The target was a BlaI/MecI family transcriptional repressor from Gammaproteobacteria, possibly just one domain of it: MNNLPKPTKTELAILNIMWMISPATVRQIHEEIIKNGKTSYTTTLKMLQVMHQKGLVTRNSENKAHIYDPTLTKKATQRQMLEDLKNRLFGGSISSLVLQALGTNKTTKQSELDEIKALLDKVEENN

The starting binder was this nanobody, numbered sequentially rather than by an antibody scheme: DVQLVESGGGLVQPGGSLRLSCAASESISSYYRMAWYRQGPGEQRELVAVITDEGNTNYADSVKGRFTISRDNAKNMVYLLMSNLRPEDTAVYYCNRPDGTPWGQGTQVTVSS

Here is the predicted structure of the unmutated complex.
């Protein structure tokens, strides 16, 4: 449905910040990035400009400072990346993808298992 | 391609109200922001109002306090409630996501005595 390029690891990290604080200026996004690492303001600016050119973020220059937002919601990005992974690596099989994810998480907590069971029950109930 | 169909425009007197609607052919729930724009005669298209998926809104100064944007993701609709309309609000109104293409045909709003 949405043909936007998949974000890189670094771009996804920036998007996660933006889903929390947007709409936001470059300065505001930068201040969140540097809480957990060292990055120059110029690097943050360049990354946002590239992301805008790729369509991953939108930019509004109506005000004196450019305001950035993600193009897609977090949920939509998750769905897009899962659908791509499902088709590319799991032959379009959602069950294969889910089974592999559960199989690699050997320390899955009982509370997470209960949540997954509850979600499955809700899906069956609505069908 | 997303098709956008704007409706609800018309001829109203100054001080009147209109409610514009925007129907999208595909789900708008995936888009973080949806917006209304307008284009008056001989003018460039300008941003009027924006709403995020969380319901946060922002408005152009010229319409602040008079217009209200809303969205209904379940119905795949975006709305613009326009109150206390003035002759300078006369324009073709369009909905879209920021930086989005293509545009719909828009809906004409004419405010005249």
């Amino acid at each position: 449905m949405n043909n936007l390029p998949k974000p890189t690891k670094t771009e996804l990290a920036i998007l996660n910040i933006m889903w929390m604080i947007s709409p936001a200026t470059v300065r505001q996004i930068h201040e969140e990035i540097i809480k957990n690492g060292k990055t120059s303001y110029t690097t943050t600016l360049k990354m946002l400009q590239v992301m805008h050119q790729k369509g991953l973020v939108t930019r509004n220059s109506e005000n004196k400072a450019h305001i950035y937002d993600p193009t897609l919601t977090k949920k939509a990005t998750q769905r897009q990346m899962l659908e791509d992974l499902k088709n590319r690596l799991f032959g379009g099989s959602i069950s294969s993808l889910v089974l592999q994810a559960l199989g690699t998480n050997k320390t899955t907590k009982q509370s997470e298992l209960d949540e997954i069971k509850a979600l499955l029950d809700k899906v069956e109930e609505n069908n | 391609d997303v098709q956008l169909v704007e409706s609800g425009g018309g001829l109203v007197q100054p001080g009147g109200s209109l409610r514009l609607s925007c129907a999208a052919s595909e789900s708008i729930s995936s888009y973080y922001r949806m917006a209304w724009y307008r284009q008056g005669p001989g003018e460039q298209r300008e941003l009027v109002a924006v709403i995020t998926d969380e319901g946060n809104t922002n408005y152009a100064d010229s319409v602040k306090g008079r217009f209200t944007i809303s969205r209904d993701n379940a119905k795949n609709m975006v709305y613009l409630l326009m109150s206390n309309l003035r002759p300078e609000d006369t324009a073709v109104y369009y909905c879209n996501r920021p930086d989005g293409t293509p545009w719909g045909q828009g809906t004409q709003v004419t405010v005249s005595s």

All structures and outcomes here were computed, and none was measured in an experiment.

## Mutant 1: positions 26 and 33

E to R at position 26 and R to Y at position 33, both in CDR1 — predicted call: worse than the starting design, the initial reference. Neither binder could be placed reliably on the target, so contacts offered no explanation.

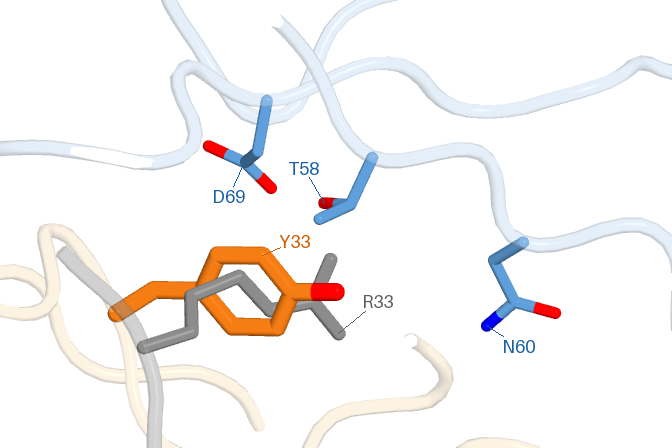
R to Y at position 33 near target T58, N60 and D69, with the old side chain gray, the new one orange and target residues blue. The close-ups each come from a single predicted structure, whose polar contacts are dashed; the text goes by what most predictions agree on, which may be fewer bonds.

## Mutant 2: positions 31 and 32

Bearing Y to F at position 31 and Y to H at position 32, the binder was predicted to bind less strongly. These CDR1 swaps kept both side chains aromatic, but the placement stayed uncertain and the cause unclear.

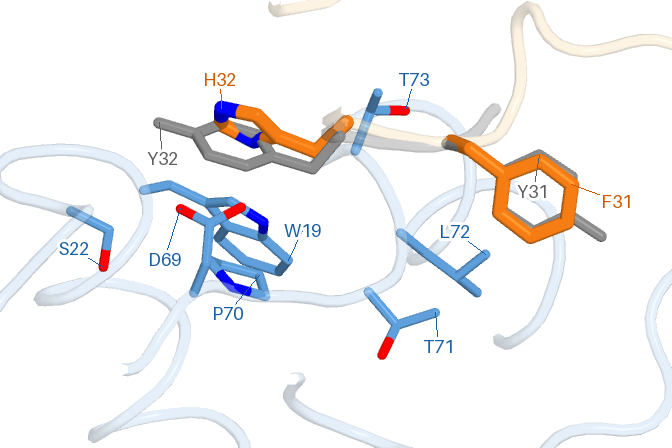
Y to F at position 31 and Y to H at position 32, with target residues including P70, T71, L72 and T73.

## Mutant 3: positions 30 and 32

As far as predicted binding went, S to A at position 30 with Y to I at position 32 was highly beneficial, and this became the reference. A defined pose appeared, with CDR1 lying along a target loop. Binder A30 and I32 made backbone-to-backbone hydrogen bonds with target T73 and T71, respectively, and the I32 side chain rested against target P70, L72 and T73. A smaller, aliphatic residue at 32 may have let the backbones meet, though neither swap was tested alone.

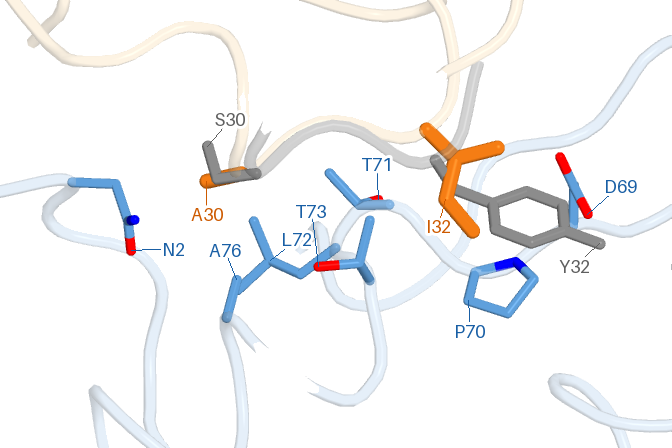
S to A at position 30 and Y to I at position 32 beside target P70, T71, L72 and T73.

## Mutant 4: positions 98 and 99

The variant with P to L at position 98 and D to F at position 99, in CDR3, was expected to gain affinity and took over as the reference. Binder P98 had leaned on target T58; L98 hydrogen-bonded to it through its backbone and touched target D69. Binder D99 had hydrogen-bonded to target H52 and the R59 backbone, whereas F99 spread across target T58, R59, N60, I67 and D69. That mostly strand-built patch is largely polar, but its side-chain carbons plausibly suited a flat ring.

Elsewhere, binder R33 picked up target S22 and P23, and Y31 reached target N2. Binder I32 and R97 lost touch with target L72 and T71, respectively.

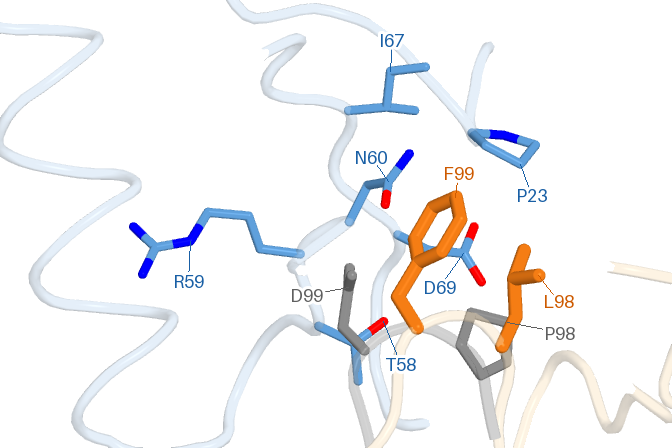
P to L at position 98 and D to F at position 99 near target T58, R59, N60, I67 and D69, with the old binder overlaid on the new pose.

## Mutant 5: positions 32 and 99

With I to Y at position 32 and F to V at position 99, modelled recognition of the target was much poorer. No dependable pose remained. Tyrosine may have crowded the backbone pairing at target T71, or valine may have covered too little of the strand patch.

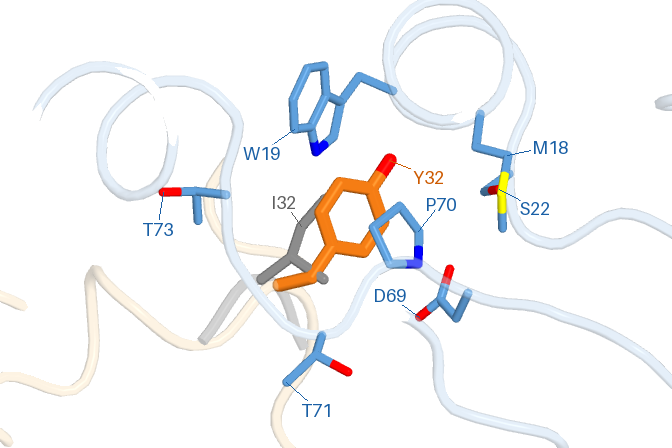
I to Y at position 32, with target residues including W19, P70, T71 and T73.

## Mutant 6: position 98

The variant with L to A at position 98 showed sharply reduced binding in the prediction, and its placement became unreliable. Alanine could in principle make the same backbone bond to target T58, so the leucine side chain probably mattered, filling space beside target D69 or supporting the loop.

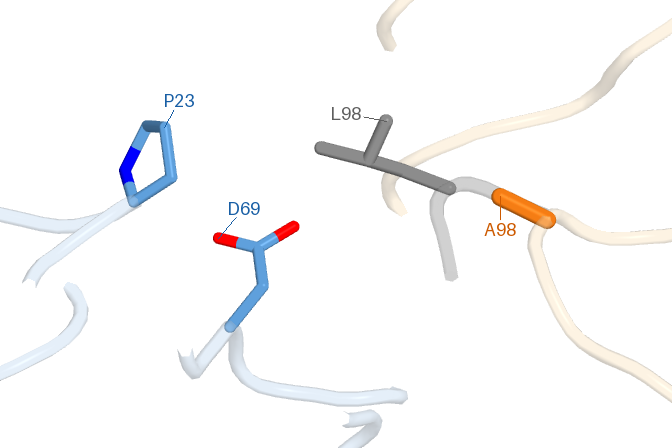
L to A at position 98 next to target P23 and D69.

## Mutant 7: positions 26 and 33

E to T at position 26 and R to K at position 33 — predicted call: far worse, without a trustworthy pose. Binder E26 had only grazed target M1 and N2. R33 had formed a salt bridge with target D69, hydrogen-bonded to the target's S22 backbone and lain against P23. Lysine keeps the charge but lacks arginine's broad hydrogen-bonding head, making it the likelier, though unproven, cause.

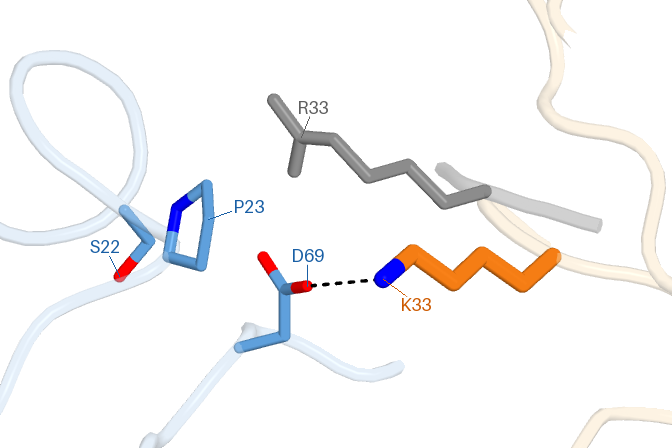
R to K at position 33 among target S22, P23 and D69.

## Mutant 8: position 33

Bearing R to N at position 33 alone, the binder was predicted to bind much less strongly and no longer settled into a clear pose. Short, neutral asparagine cannot form the salt bridge and presumably could not span target D69 and S22.

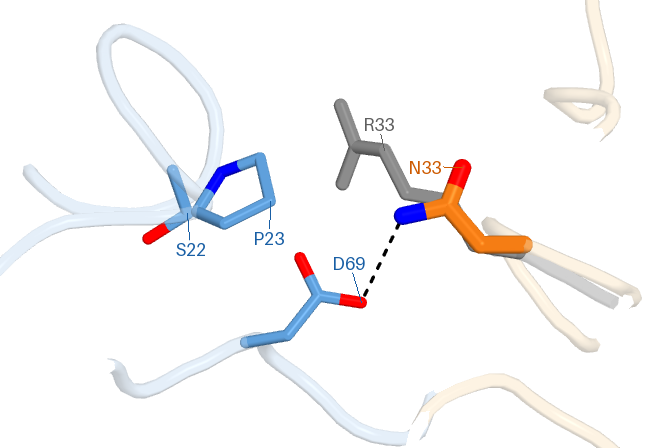
R to N at position 33 among target S22, P23 and D69.

## Mutant 9: positions 30 and 99

For predicted binding, A to M at position 30 with F to V at position 99 was highly detrimental. The pose again became uncertain. Both mutants carrying V99 had fared badly, which pointed to the missing ring, but methionine might also have disturbed the backbone bond to target T73.

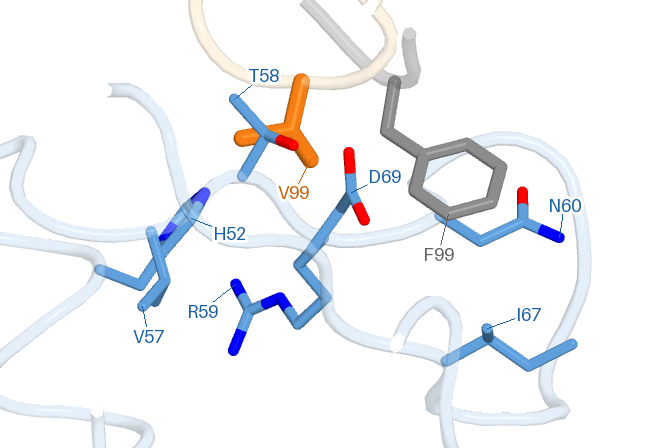
F to V at position 99 near target T58, R59, N60, I67 and D69, with the variant overlaid on the earlier design's pose.

## Mutant 10: positions 99 and 100

The variant with F to W at position 99 and G to W at position 100 was expected to lose affinity. Binder W99 covered the same target residues as F99. W100 pressed against target G55, T58 and T71, where glycine had just brushed T58. Binder I32 regained target L72, but R33 lost its bond to the target's S22 backbone. The extra bulk may have nudged the binder out of its best fit.

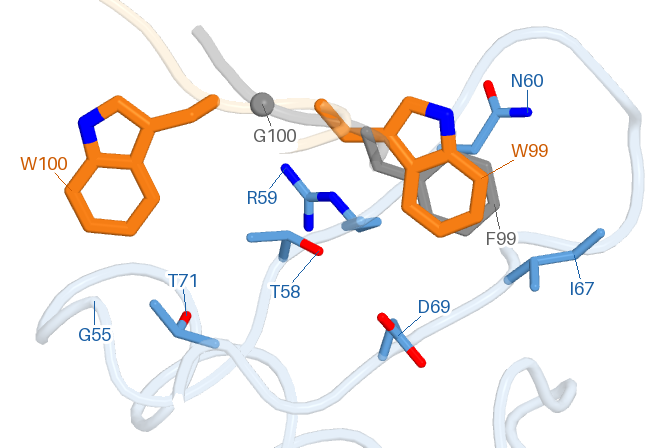
F to W at position 99 and G to W at position 100, with target residues including G55, T58, I67 and T71.

## Mutant 11: positions 98 and 99

With L to E at position 98 and F to N at position 99, modelled recognition was far poorer. The binder shifted, leaving E98 in faint contact with target T58 and N99 skimming target H52, T58 and R59. Binder R33 lost target S22 and P23, and Y31 lost target N2, although I32 reached target L72. These polar residues probably gave up too much hydrophobic contact, and glutamate may have been repelled by target D69.

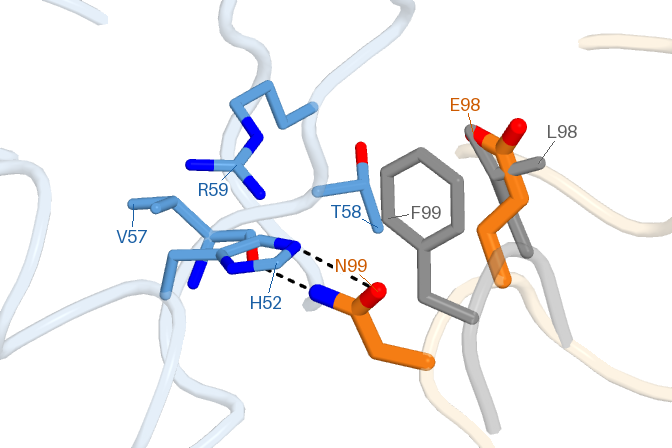
L to E at position 98 and F to N at position 99 near target H52, V57, T58 and R59, with the old binder overlaid on the new pose.

## Mutant 12: positions 31 and 32

The variant with Y to N at position 31 and I to L at position 32 showed greatly reduced predicted binding and could not be placed with confidence. Binder Y31 had hydrogen-bonded to target N2 and lain across T71 and L72, a surface asparagine was probably too small to cover. This mutant alone could not separate the swaps.

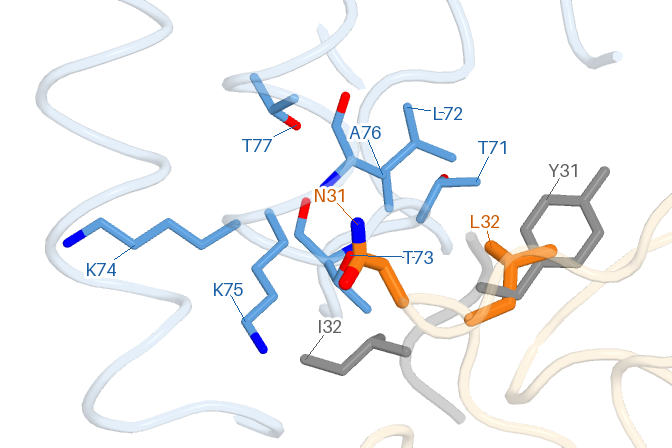
Y to N at position 31 and I to L at position 32 near target T71, L72 and T73, with the variant overlaid on the earlier design's pose.

## Mutant 13: position 56

N to S at position 56 — predicted call: about the same, so the reference stayed. This CDR2 position made no persistent target contact with either side chain.

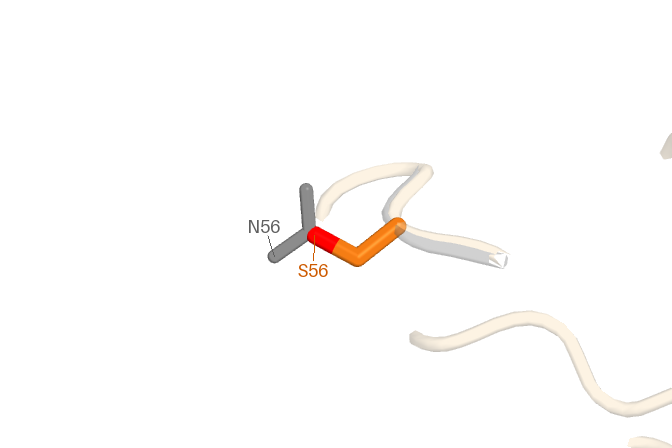
N to S at position 56, with no target residue near enough to draw.

## Mutant 14: position 32

Bearing I to L at position 32 alone, the binder was predicted to bind more strongly and became the reference. L32 kept the backbone bond to target T71 and the contact with T73, and also nestled against target P70. Leucine branches farther from the backbone, which may have improved the fit. The gain came despite binder Y31 losing its hydrogen bond to target N2, and it implicated N31 in mutant 12's decline.

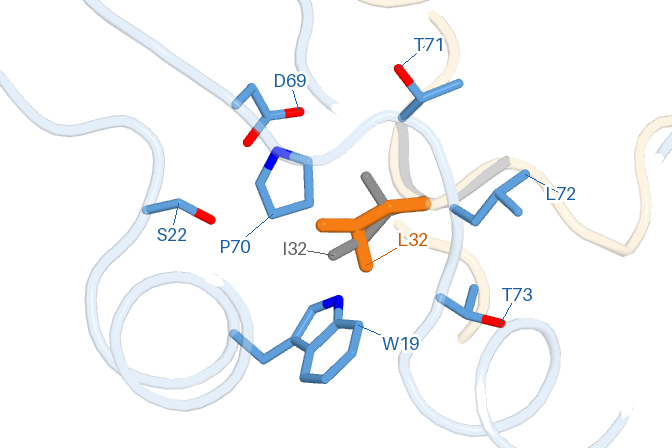
I to L at position 32, with target residues including P70, T71, L72 and T73.

## Mutant 15: positions 31 and 98

In terms of predicted binding, Y to T at position 31 with L to I at position 98 was very detrimental. Binder T31 only brushed target T71 and T73, where tyrosine had covered T71 and L72. I98 kept the bond to target T58 and the D69 contact but missed P23, which leucine touched in this reference. Either loss could have contributed.

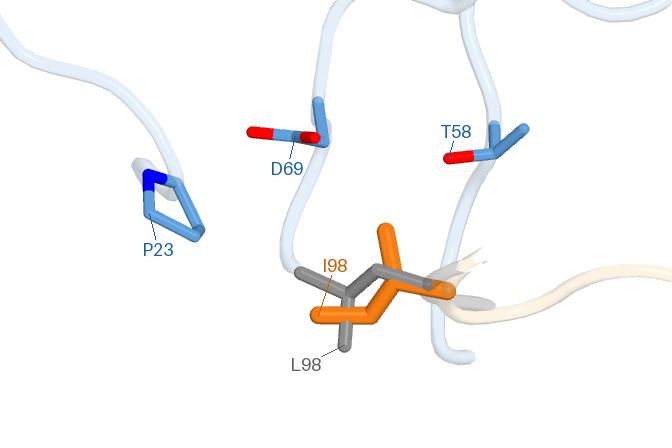
L to I at position 98 beside target P23, T58 and D69.

## Mutant 16: positions 32 and 99

The variant with L to I at position 32 and F to Y at position 99 was expected to lose affinity. I32 matched leucine's contacts, including target P70, so that contact alone did not explain leucine's advantage. Y99 covered the strand patch but lacked the reference's contact with target P23. Binder Y31 regained its bond to target N2, while R33 lost one to target S22. Undoing mutant 14 might have been enough to cause the drop, so tyrosine's own effect stayed unclear.

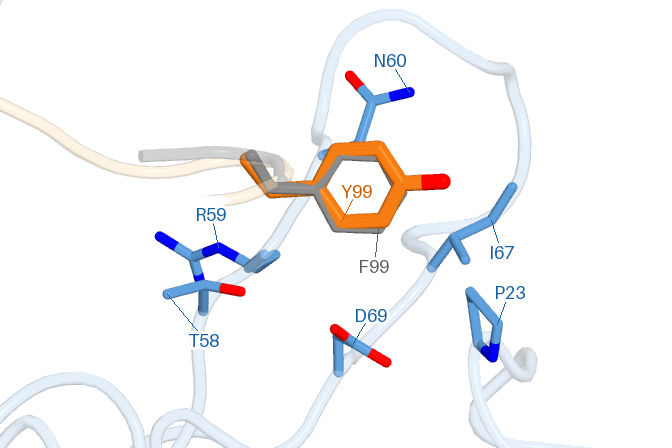
F to Y at position 99 among target P23, T58, R59, N60, I67 and D69.

## What this target wants

Mutant 14 was the overall best, carrying A30, L32, L98 and F99. It had a well-defined modelled interface and was predicted to bind far better than the start: DVQLVESGGGLVQPGGSLRLSCAASESISAYLRMAWYRQGPGEQRELVAVITDEGNTNYADSVKGRFTISRDNAKNMVYLLMSNLRPEDTAVYYCNRLFGTPWGQGTQVTVSS

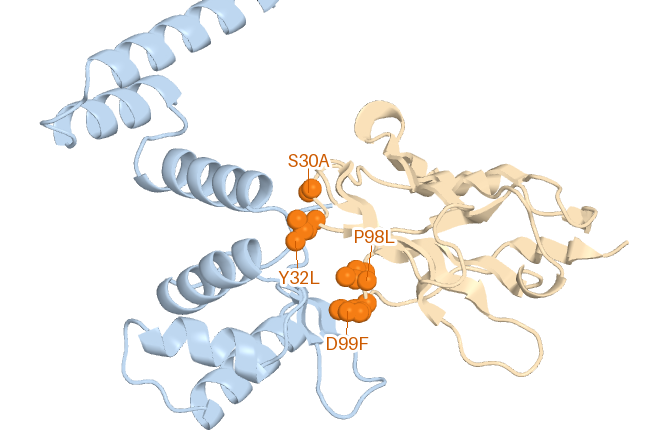
The final complex, with the target pale blue, the binder pale orange and side chains that differ from the start as orange spheres.

The predictions favored a CDR1 that paired its backbone with target T71 and T73, with small A30, aromatic Y31 over target T71 and L72, and aliphatic L32 against target P70 and T73. Binder D53 also touched T73. Position 33 wanted arginine, linking target D69 to S22. In CDR3, they favored leucine at 98 against target P23 and D69, its backbone bonded to T58, and phenylalanine at 99 across the strand patch. Position 56 tolerated serine.

The predictions argued against asparagine at 33 and alanine at 98. Less firmly, because the swaps came in pairs, they disfavored methionine at 30, small residues at 31 or 99, aromatics at 32, lysine at 33, glutamate or isoleucine at 98, and tryptophans at 99 and 100.